How do you get a small, soluble protein to hold on to a surface that offers so little polar chemistry? That was the problem posed by this site on the acid stress chaperone HdeA from Bradyrhizobium. It was largely helical and rich in leucine, isoleucine, alanine and glycine, with only scattered charges to tell one patch from the next.

Here is the target sequence: MKLKTMLAAALCSIAAAANAAPRGTSIADAAQLHQEYTDVVIASEQCPGVTLDFKKWDGEVRKLGGPGVLKAFDVSEQGGAWRDKRYDEFKANPAKQCADAFETYGPKGMGLLQRK

And here is the starting minibinder, 93 residues long: SKSFSEEQLEEVYNLLLVLLYLVLQDIIKKKKEKGEALDIEKDIKEAKKEIIKDLKEVLEEMGYSEKDFEYLKKKIKSEEFKEIAEEYYKELQ

Predicted structure:
């Protein structure tokens, strides 16, 4: 039912990825990748003057699980609930959330977010 | 027929581990909602069966070779996969 749909979507993401270089993935790594994905996407959309460095993001995806694993979490019930929660938190306190995201993911952190 | 590269097969295996966790999570959640007893050996066997069934169907629909399915099925039936399933189950109880 839901498993077949998640599997199909994730396999399509793997099949579409050129030169994928996957690593072994724990559940903690997969959840972490999805949480990072959620935050950097929201921040790049909602925070003034902030953009995502796609090349560095591609590196994180390969490091922590690959596009298939990310997609499986993103379409899962758990991943959807997490994404909804994070959008609500950014809406409730955008100044704090944007500052925290830039500290964690910007040049002084992981380097995934940049100023325009 | 299509064929995954060695690197893609490793990524698919990592995906199957993530799906194993999510399937076990769902099985345990549903049993708790129904007041049913948890049975680690039976629940892991059911999860493997569901994953193998859906994997075969999806690979056939996408046009992938039987060779790729048989390789991945062997990995799902491996002792390594079982040990990981047991660790996931303990975490989720």
């Amino acid at each position: 039912m839901k498993l077949k749909t998640m599997l199909a979507a994730a396999l399509c993401s793997i099949a579409a990825a050129a030169n994928a270089a996957p690593r072994g993935t724990s559940i903690a790594d997969a959840a972490q990748l999805h949480q990072e994905y959620t935050d950097v996407v929201i921040a790049s959309e909602q925070c003034p003057g902030v953009t995502l460095d796609f090349k560095k993001w591609d590196g994180e995806v390969r490091k922590l699980g690959g596009p298939g694993v990310l997609k499986a979490f993103d379409v899962s019930e758990q991943g959807g609930a997490w994404r909804d929660k994070r959008y609500d938190e950014f809406k409730a306190n955008p100044a704090k959330q944007c500052a925290d995201a830039f500290e964690t993911y910007g040049p002084k952190g992981m380097g995934l977010l940049q100023r325009k | 027929s299509k064929s995954f590269s060695e690197e893609q097969l490793e990524e698919v295996y990592n995906l199957l581990l993530v799906l194993l966790y999510l399937v076990l999570q769902d099985i345990i959640k549903k049993k708790k909602e129904k007041g049913e007893a948890l049975d680690i050996e039976k629940d892991i066997k059911e999860a493997k069966k569901e994953i193998i069934k859906d994997l075969k169907e999806v690979l056939e629909e996408m046009g992938y070779s039987e060779k790729d399915f048989e390789y991945l099925k062997k990995k799902i039936k491996s002792e390594e996969f079982k040990e990981i399933a047991e660790e996931y189950y303990k975490e989720l109880q």

Structures and outcomes alike were computed rather than measured, with each change judged from the predicted interface. Every design was built from, and compared with, the best one so far, which I'll call the incumbent.

When E11V and L19Q went into the starting binder, predicted affinity for the target fell. Both sat in the binder's first helix. Glu11 had rested against the target's Ile14, Pro22 and Pro67 and hydrogen-bonded to the backbone of Gly68, while Leu19 had nestled among the target's Leu3, Met6 and Leu7. Valine cannot make that side-chain hydrogen bond, and glutamine is polar for such an oily patch. Either could have hurt, but this design had no reliable bound structure to inspect.

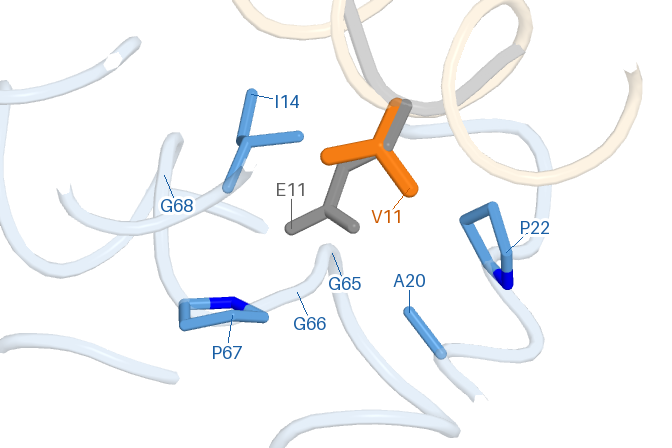
E11V laid onto the earlier pose, with the old side chain in gray, the new one in orange, and target residues including Ile14, Pro22 and Gly68 in blue. In every panel, a dashed line is a polar contact in that particular model; the text goes by what most predictions agree on, which may be fewer bonds.

Versus the incumbent, Y21L was predicted to bind worse. The binder's Tyr21, farther along the first helix, had leaned on the target's Ile27. With leucine there, the binder could not be placed with confidence, so a greasy side chain alone apparently did not replace the ring.

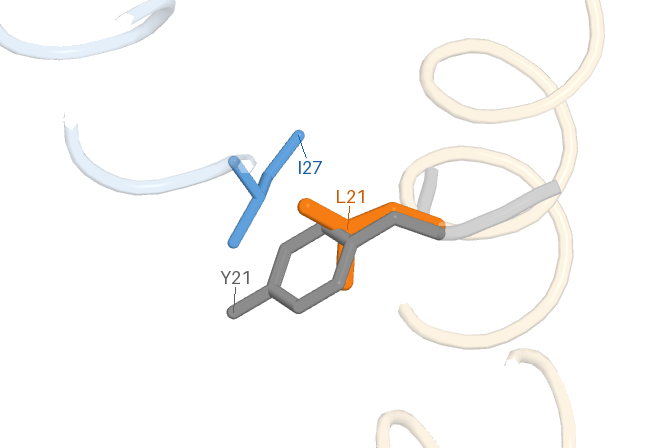
Y21L beside the target's Ile27.

Where Y21I was made, modelled affinity slipped, and the binding mode was again uncertain. Isoleucine branches closer to the backbone than leucine, but neither has a flat aromatic face or a hydroxyl. I'd infer that something particular to tyrosine suited the spot beside the target's Ile27.

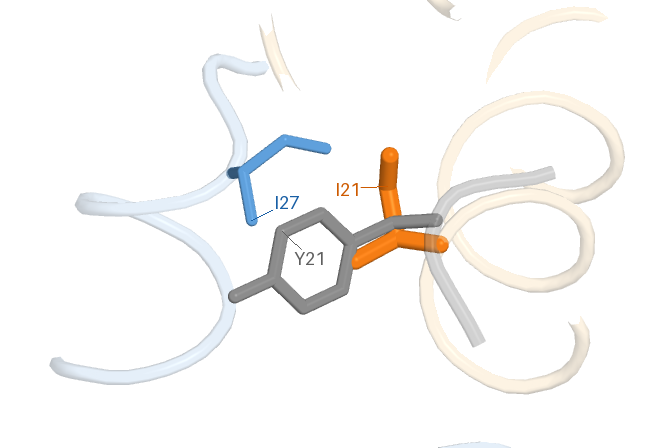
Y21I and the target's Ile27.

With E11I and L17Y in the binder, expected affinity dropped. Isoleucine removed the carboxylate that had reached the backbone of the target's Gly68, and tyrosine added bulk where the binder's Leu17 had only grazed the target's Ile27. No trustworthy complex emerged, and I can't divide the blame between these first-helix substitutions.

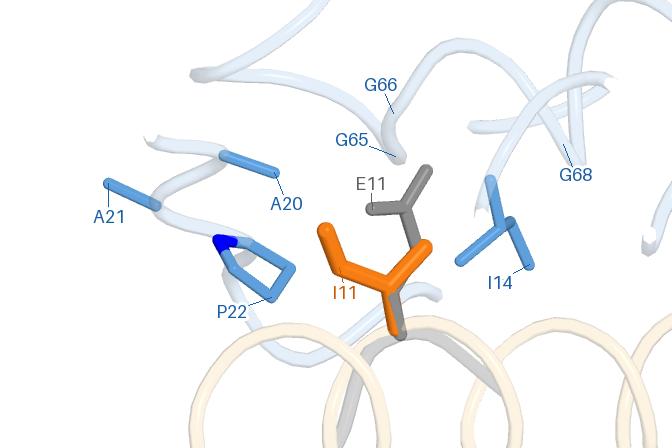
E11I overlaid on the earlier pose, near the target's Ile14, Pro22 and Gly68.

Against the incumbent, L15K bound worse in the prediction. The binder's Leu15 had lain against the target's Ala10, Leu11 and Ile14, a wholly nonpolar patch. The lysine design had no dependable pose, plausibly because its charge would have had to shed water with no partner waiting in return.

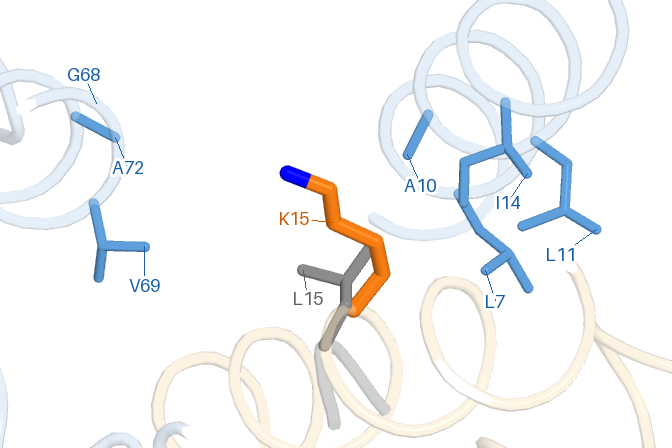
L15K among target residues including Ala10, Leu11 and Ile14.

Where L19K was made, one helical turn along, computed affinity plunged. This put a charge in place of the leucine that had met the target's Leu3, Met6 and Leu7, and the docking became uncertain. Together with the earlier glutamine design, it suggested that this patch needed a hydrophobic partner.

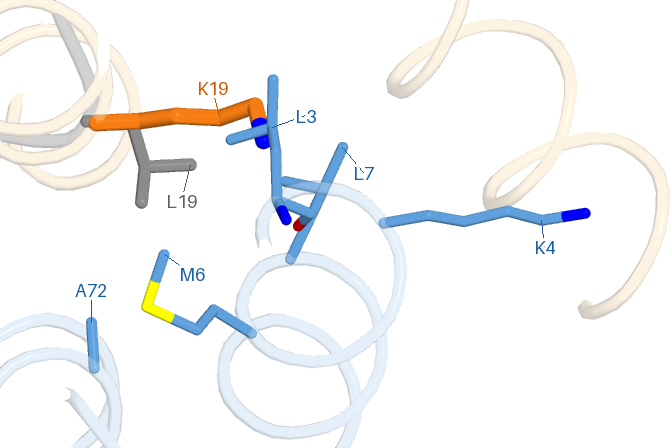
L19K superimposed on the earlier pose, facing the target's Leu3, Met6 and Leu7.

When L22F went into the binder, predicted affinity rose sharply. Leu22, on the first helix, had only brushed the target's Met6, Ser76 and Gln78. Phenylalanine settled against the target's Met1, Met6, Phe73 and Ser76. The larger ring probably filled space that leucine left open, and methionine and aromatic side chains both make good neighbours for a phenyl group.

There were shifts elsewhere too: the binder's Asn14 gained a hydrogen bond to the backbone of the target's Pro22, while the binder's Val18 let go of the target's Phe73. This design became the incumbent, and L22F was carried forward.

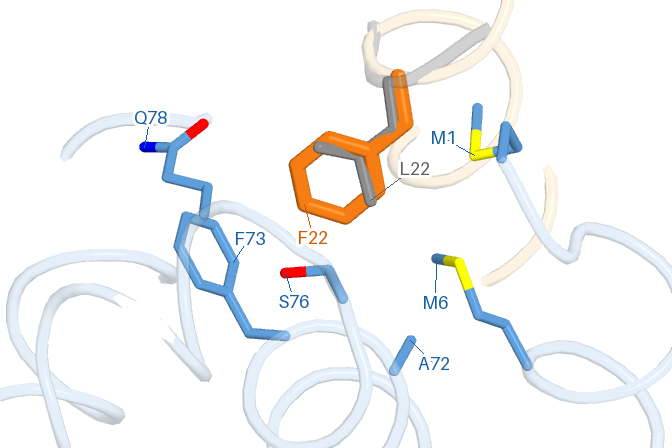
L22F with the target's Met1, Met6, Phe73 and Ser76 around it.

Versus that new incumbent, the design with E11P and D26K was predicted to bind far worse. The binder's Glu11 had been touching the target's Ile14 and Ala21, whereas its Asp26 hardly reached the target's Met1. Proline lacks the amide hydrogen a helix relies on, so I suspect it disturbed the first helix. But the pose was unresolved, and the charge reversal may have contributed.

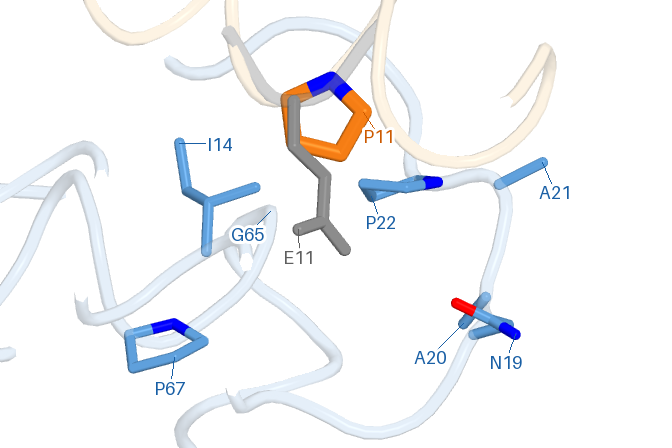
E11P near the target's Ile14, Ala21 and Pro22.

Where V12W was made, modelled affinity fell steeply. The binder's Val12 had fitted against the target's Leu11 and Ile14. Tryptophan kept the position hydrophobic, yet gave no convincing complex. The likeliest reading is that its double ring was too big for the gap between the helices.

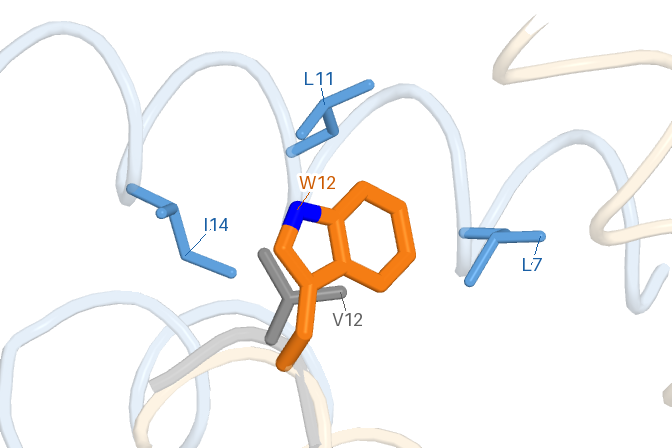
V12W opposite the target's Leu7, Leu11 and Ile14.

Putting Y21K into the binder lowered expected affinity by a wide margin. A flexible, charged chain replaced the ring that had covered the target's Ile27, and the binder's placement became doubtful. Lysine, like leucine and isoleucine, seemed unable to stand in for this tyrosine, although no other aromatic residue was tried there.

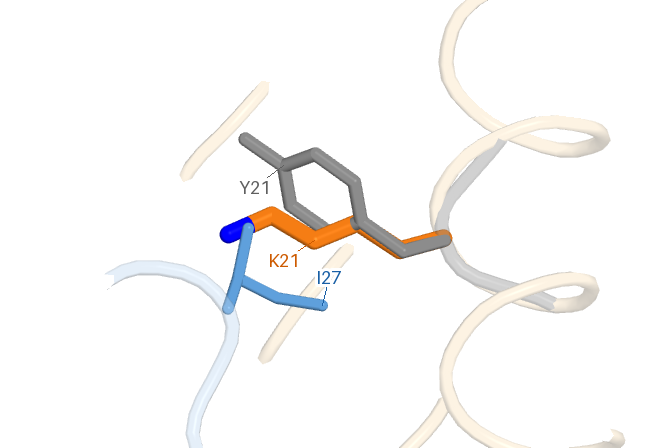
Y21K laid onto the earlier pose, next to the target's Ile27.

Compared with the incumbent, the design with N14F and E57Y was computed to bind worse. The binder's Asn14 gave up its hydrogen bond to the backbone of the target's Pro22, and phenylalanine lay instead against the target's Gly24, Thr25, Gly65 and Val69. On the binder's second helix, Glu57 had formed a salt bridge with the target's Lys4, which tyrosine merely rested against. The new packing apparently did not repay the lost polar interactions, though neither substitution was tested alone.

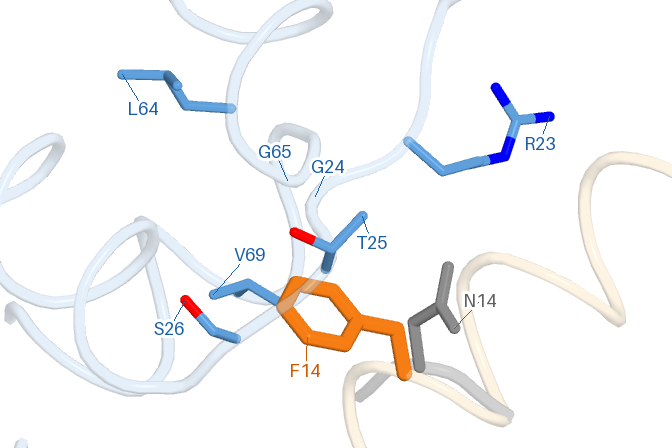
N14F near the target's Gly24, Thr25, Gly65 and Val69.

Where E11M and E50I were made together, predicted affinity declined. Methionine at binder position 11 kept contact with the target's Ile14 and traded Ala21 for Pro22 and Gly66. On the second helix, Glu50 had pressed against the target's Leu3, which isoleucine scarcely reached. The binder's nearby Asp54 also lost its contact with that leucine and its hydrogen bond to the backbone of the target's Lys4. That loosening may have mattered, as may the loss of either negative charge.

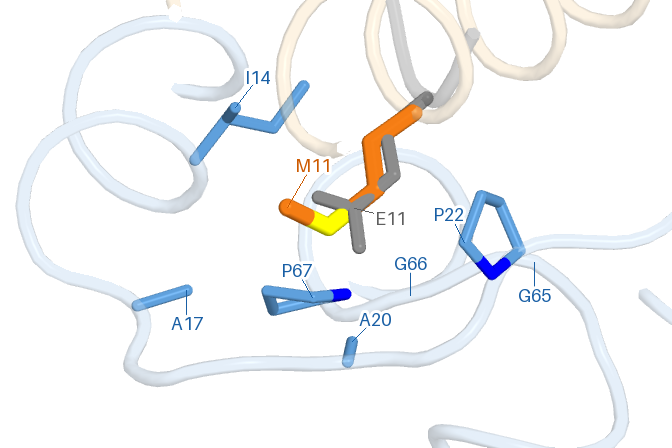
E11M alongside the target's Ile14, Pro22 and Gly66.

When E7F and F22L went into the binder, modelled affinity dropped heavily. Early in the first helix, Glu7 had just skimmed the target's Ala20, and phenylalanine made fuller contact with Ala20 and Ala21. Restoring leucine at binder position 22, however, gave up the ring's packing against the target's Met1, Met6 and Phe73, leaving only faint contact with Ser76 and Gln78. Given what L22F had done alone, the reversal was probably the main cost.

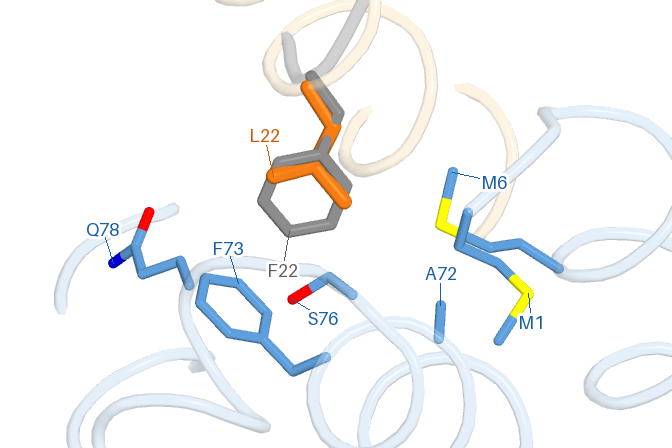
F22L amid the target's Met6, Phe73, Ser76 and Gln78.

Versus the incumbent, V12I with L15V was predicted to bind better. Isoleucine at binder position 12 met the same target residues as valine had, Leu11 and Ile14. At position 15, valine kept the target's Ala10 but exchanged Leu11 and Ile14 for Gly68 and Val69, so it touched separate target helices. The binder's Phe22 also picked up the target's Gln78. A compact nonpolar side chain may have seated better at that junction, but the credit belongs to the pair, and both were carried forward.

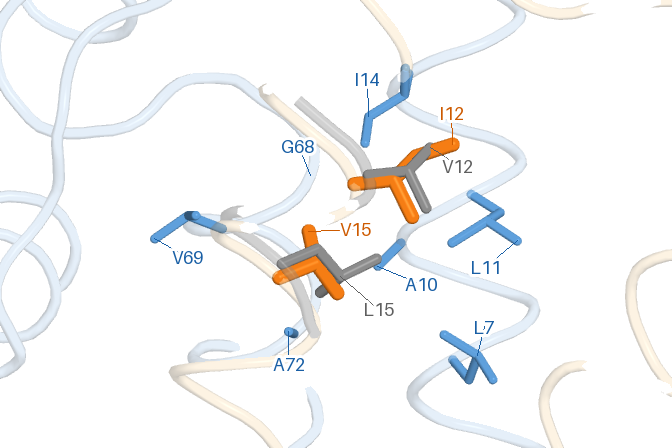
L15V and V12I with the target's Ala10, Leu11, Ile14, Gly68 and Val69.

Where E7A and I12A were made, computed affinity climbed. Binder position 7 went from a glancing contact with the target's Ala20 to equally light ones with Asn19 and Pro22. Ala12 barely reached the target's Leu11 and Ile14, where isoleucine had packed, and the binder's Val18 lost the target's Ile27. So the contacts don't explain the gain. Alanine favors helices and might have steadied this one, but that is conjecture. This design became the incumbent, with both alanines retained.

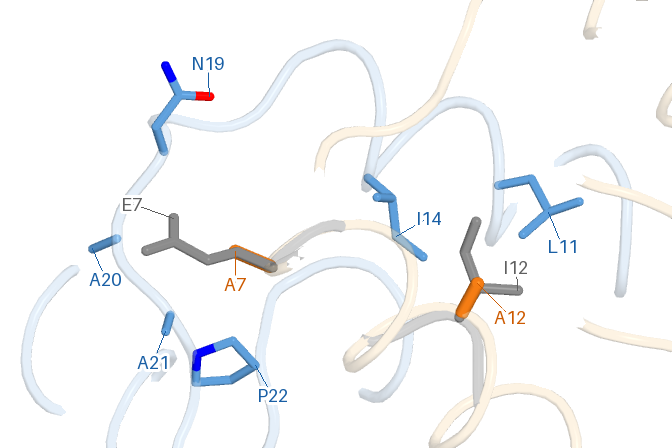
E7A and I12A near the target's Leu11, Ile14, Asn19 and Pro22.

When Y88Q went into the binder's fourth helix, predicted affinity roughly held. Glutamine lay against the target's Ile27, as tyrosine had, which suggested that this contact did not need a ring. With no clear gain, the incumbent kept Tyr88.

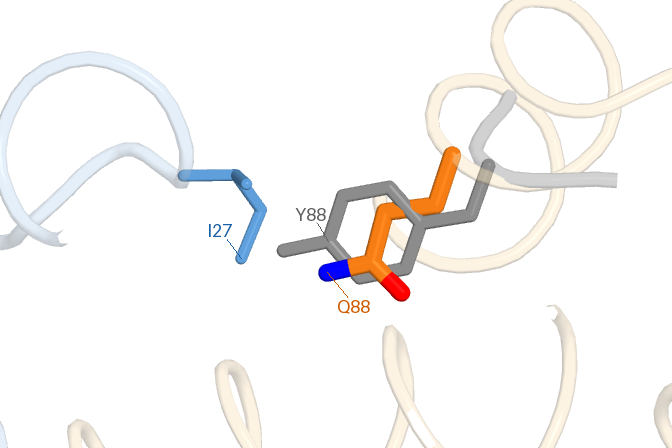
Y88Q beside the target's Ile27.

Set against the incumbent, E50I alone was expected to bind worse. Here both glutamate and isoleucine only grazed the target's Leu3, so the added hydrophobic surface bought little. As in the earlier design containing E50I, the binder's Asp54 lost its hydrogen bond to the backbone of the target's Lys4. The cost may therefore have been indirect, felt a turn along the helix.

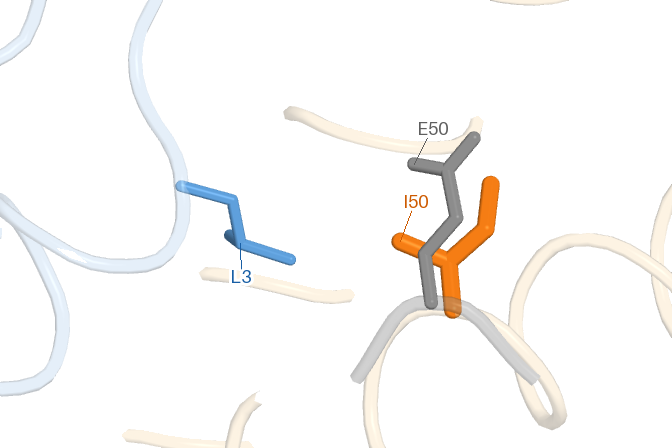
E50I next to the target's Leu3.

Where D54L was made, modelled affinity slipped. Leucine still touched the target's Leu3 and Lys4, but could not accept the backbone hydrogen bond as aspartate had. The binder's Leu19 and Leu55 also lost contact with the target's Met6 and Leu7, respectively. I'd infer that the aspartate helped hold this end of the target helix in position for the surrounding packing.

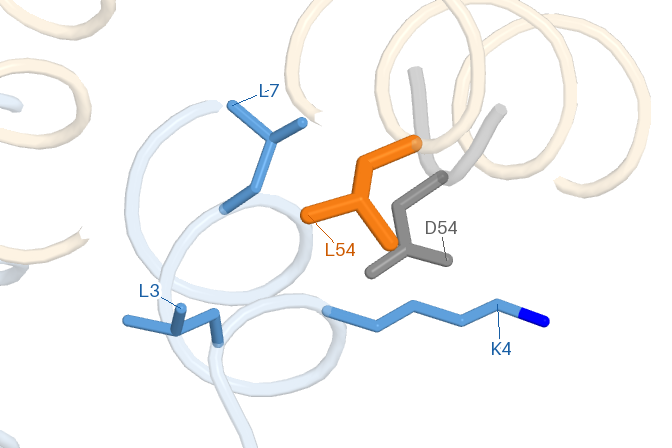
D54L with the target's Leu3, Lys4 and Leu7.

That left the design carrying E7A, V12A, L15V and L22F, relative to the start, as the overall best. It was predicted to bind far better than the starting binder, and its interface was modelled with confidence.

Here is its sequence: SKSFSEAQLEEAYNVLLVLLYFVLQDIIKKKKEKGEALDIEKDIKEAKKEIIKDLKEVLEEMGYSEKDFEYLKKKIKSEEFKEIAEEYYKELQ

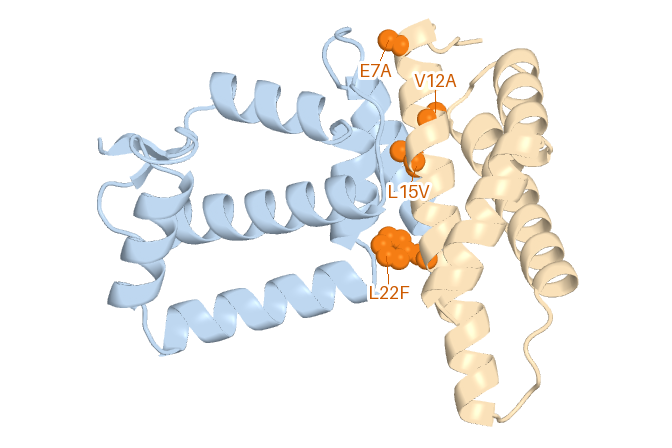
The whole final complex, with the target in pale blue, the binder in pale orange, and the side chains that differ from the start as orange spheres.

So what did this target want from a binder? The predictions favored a hydrophobic face on the first helix, with each side chain sized to its place. That meant phenylalanine at 22, against the target's Phe73, Ser76 and Gln78; leucine at 19, among the target's Leu3, Met6 and Leu7; and tyrosine at 21, on the target's Ile27. Earlier in the helix they favored smaller residues, valine at 15 and alanine at 7 and 12, though those arrived in paired substitutions.

They also favored keeping polar anchors around that face. The binder's Gln8 and Glu11 hydrogen-bonded to the target's backbone at Ile14 and Gly68. On the second helix, Asp54 held the backbone of the target's Lys4, while the binder's Glu57 and Glu61 paired with its charge and Leu55, Val58 and Met62 extended the nonpolar surface. Several of those positions were never varied, so their case rests on modelled contacts alone.

The predictions argued against lysine at binder positions 15, 19 or 21, tryptophan at 12, and aliphatic replacements for Tyr21 or Phe22. And every design that traded the binder's Glu11, Asn14, Glu50, Asp54 or Glu57 for something greasier, alone or in a pair, was predicted to bind worse, even on a target as oily as this one.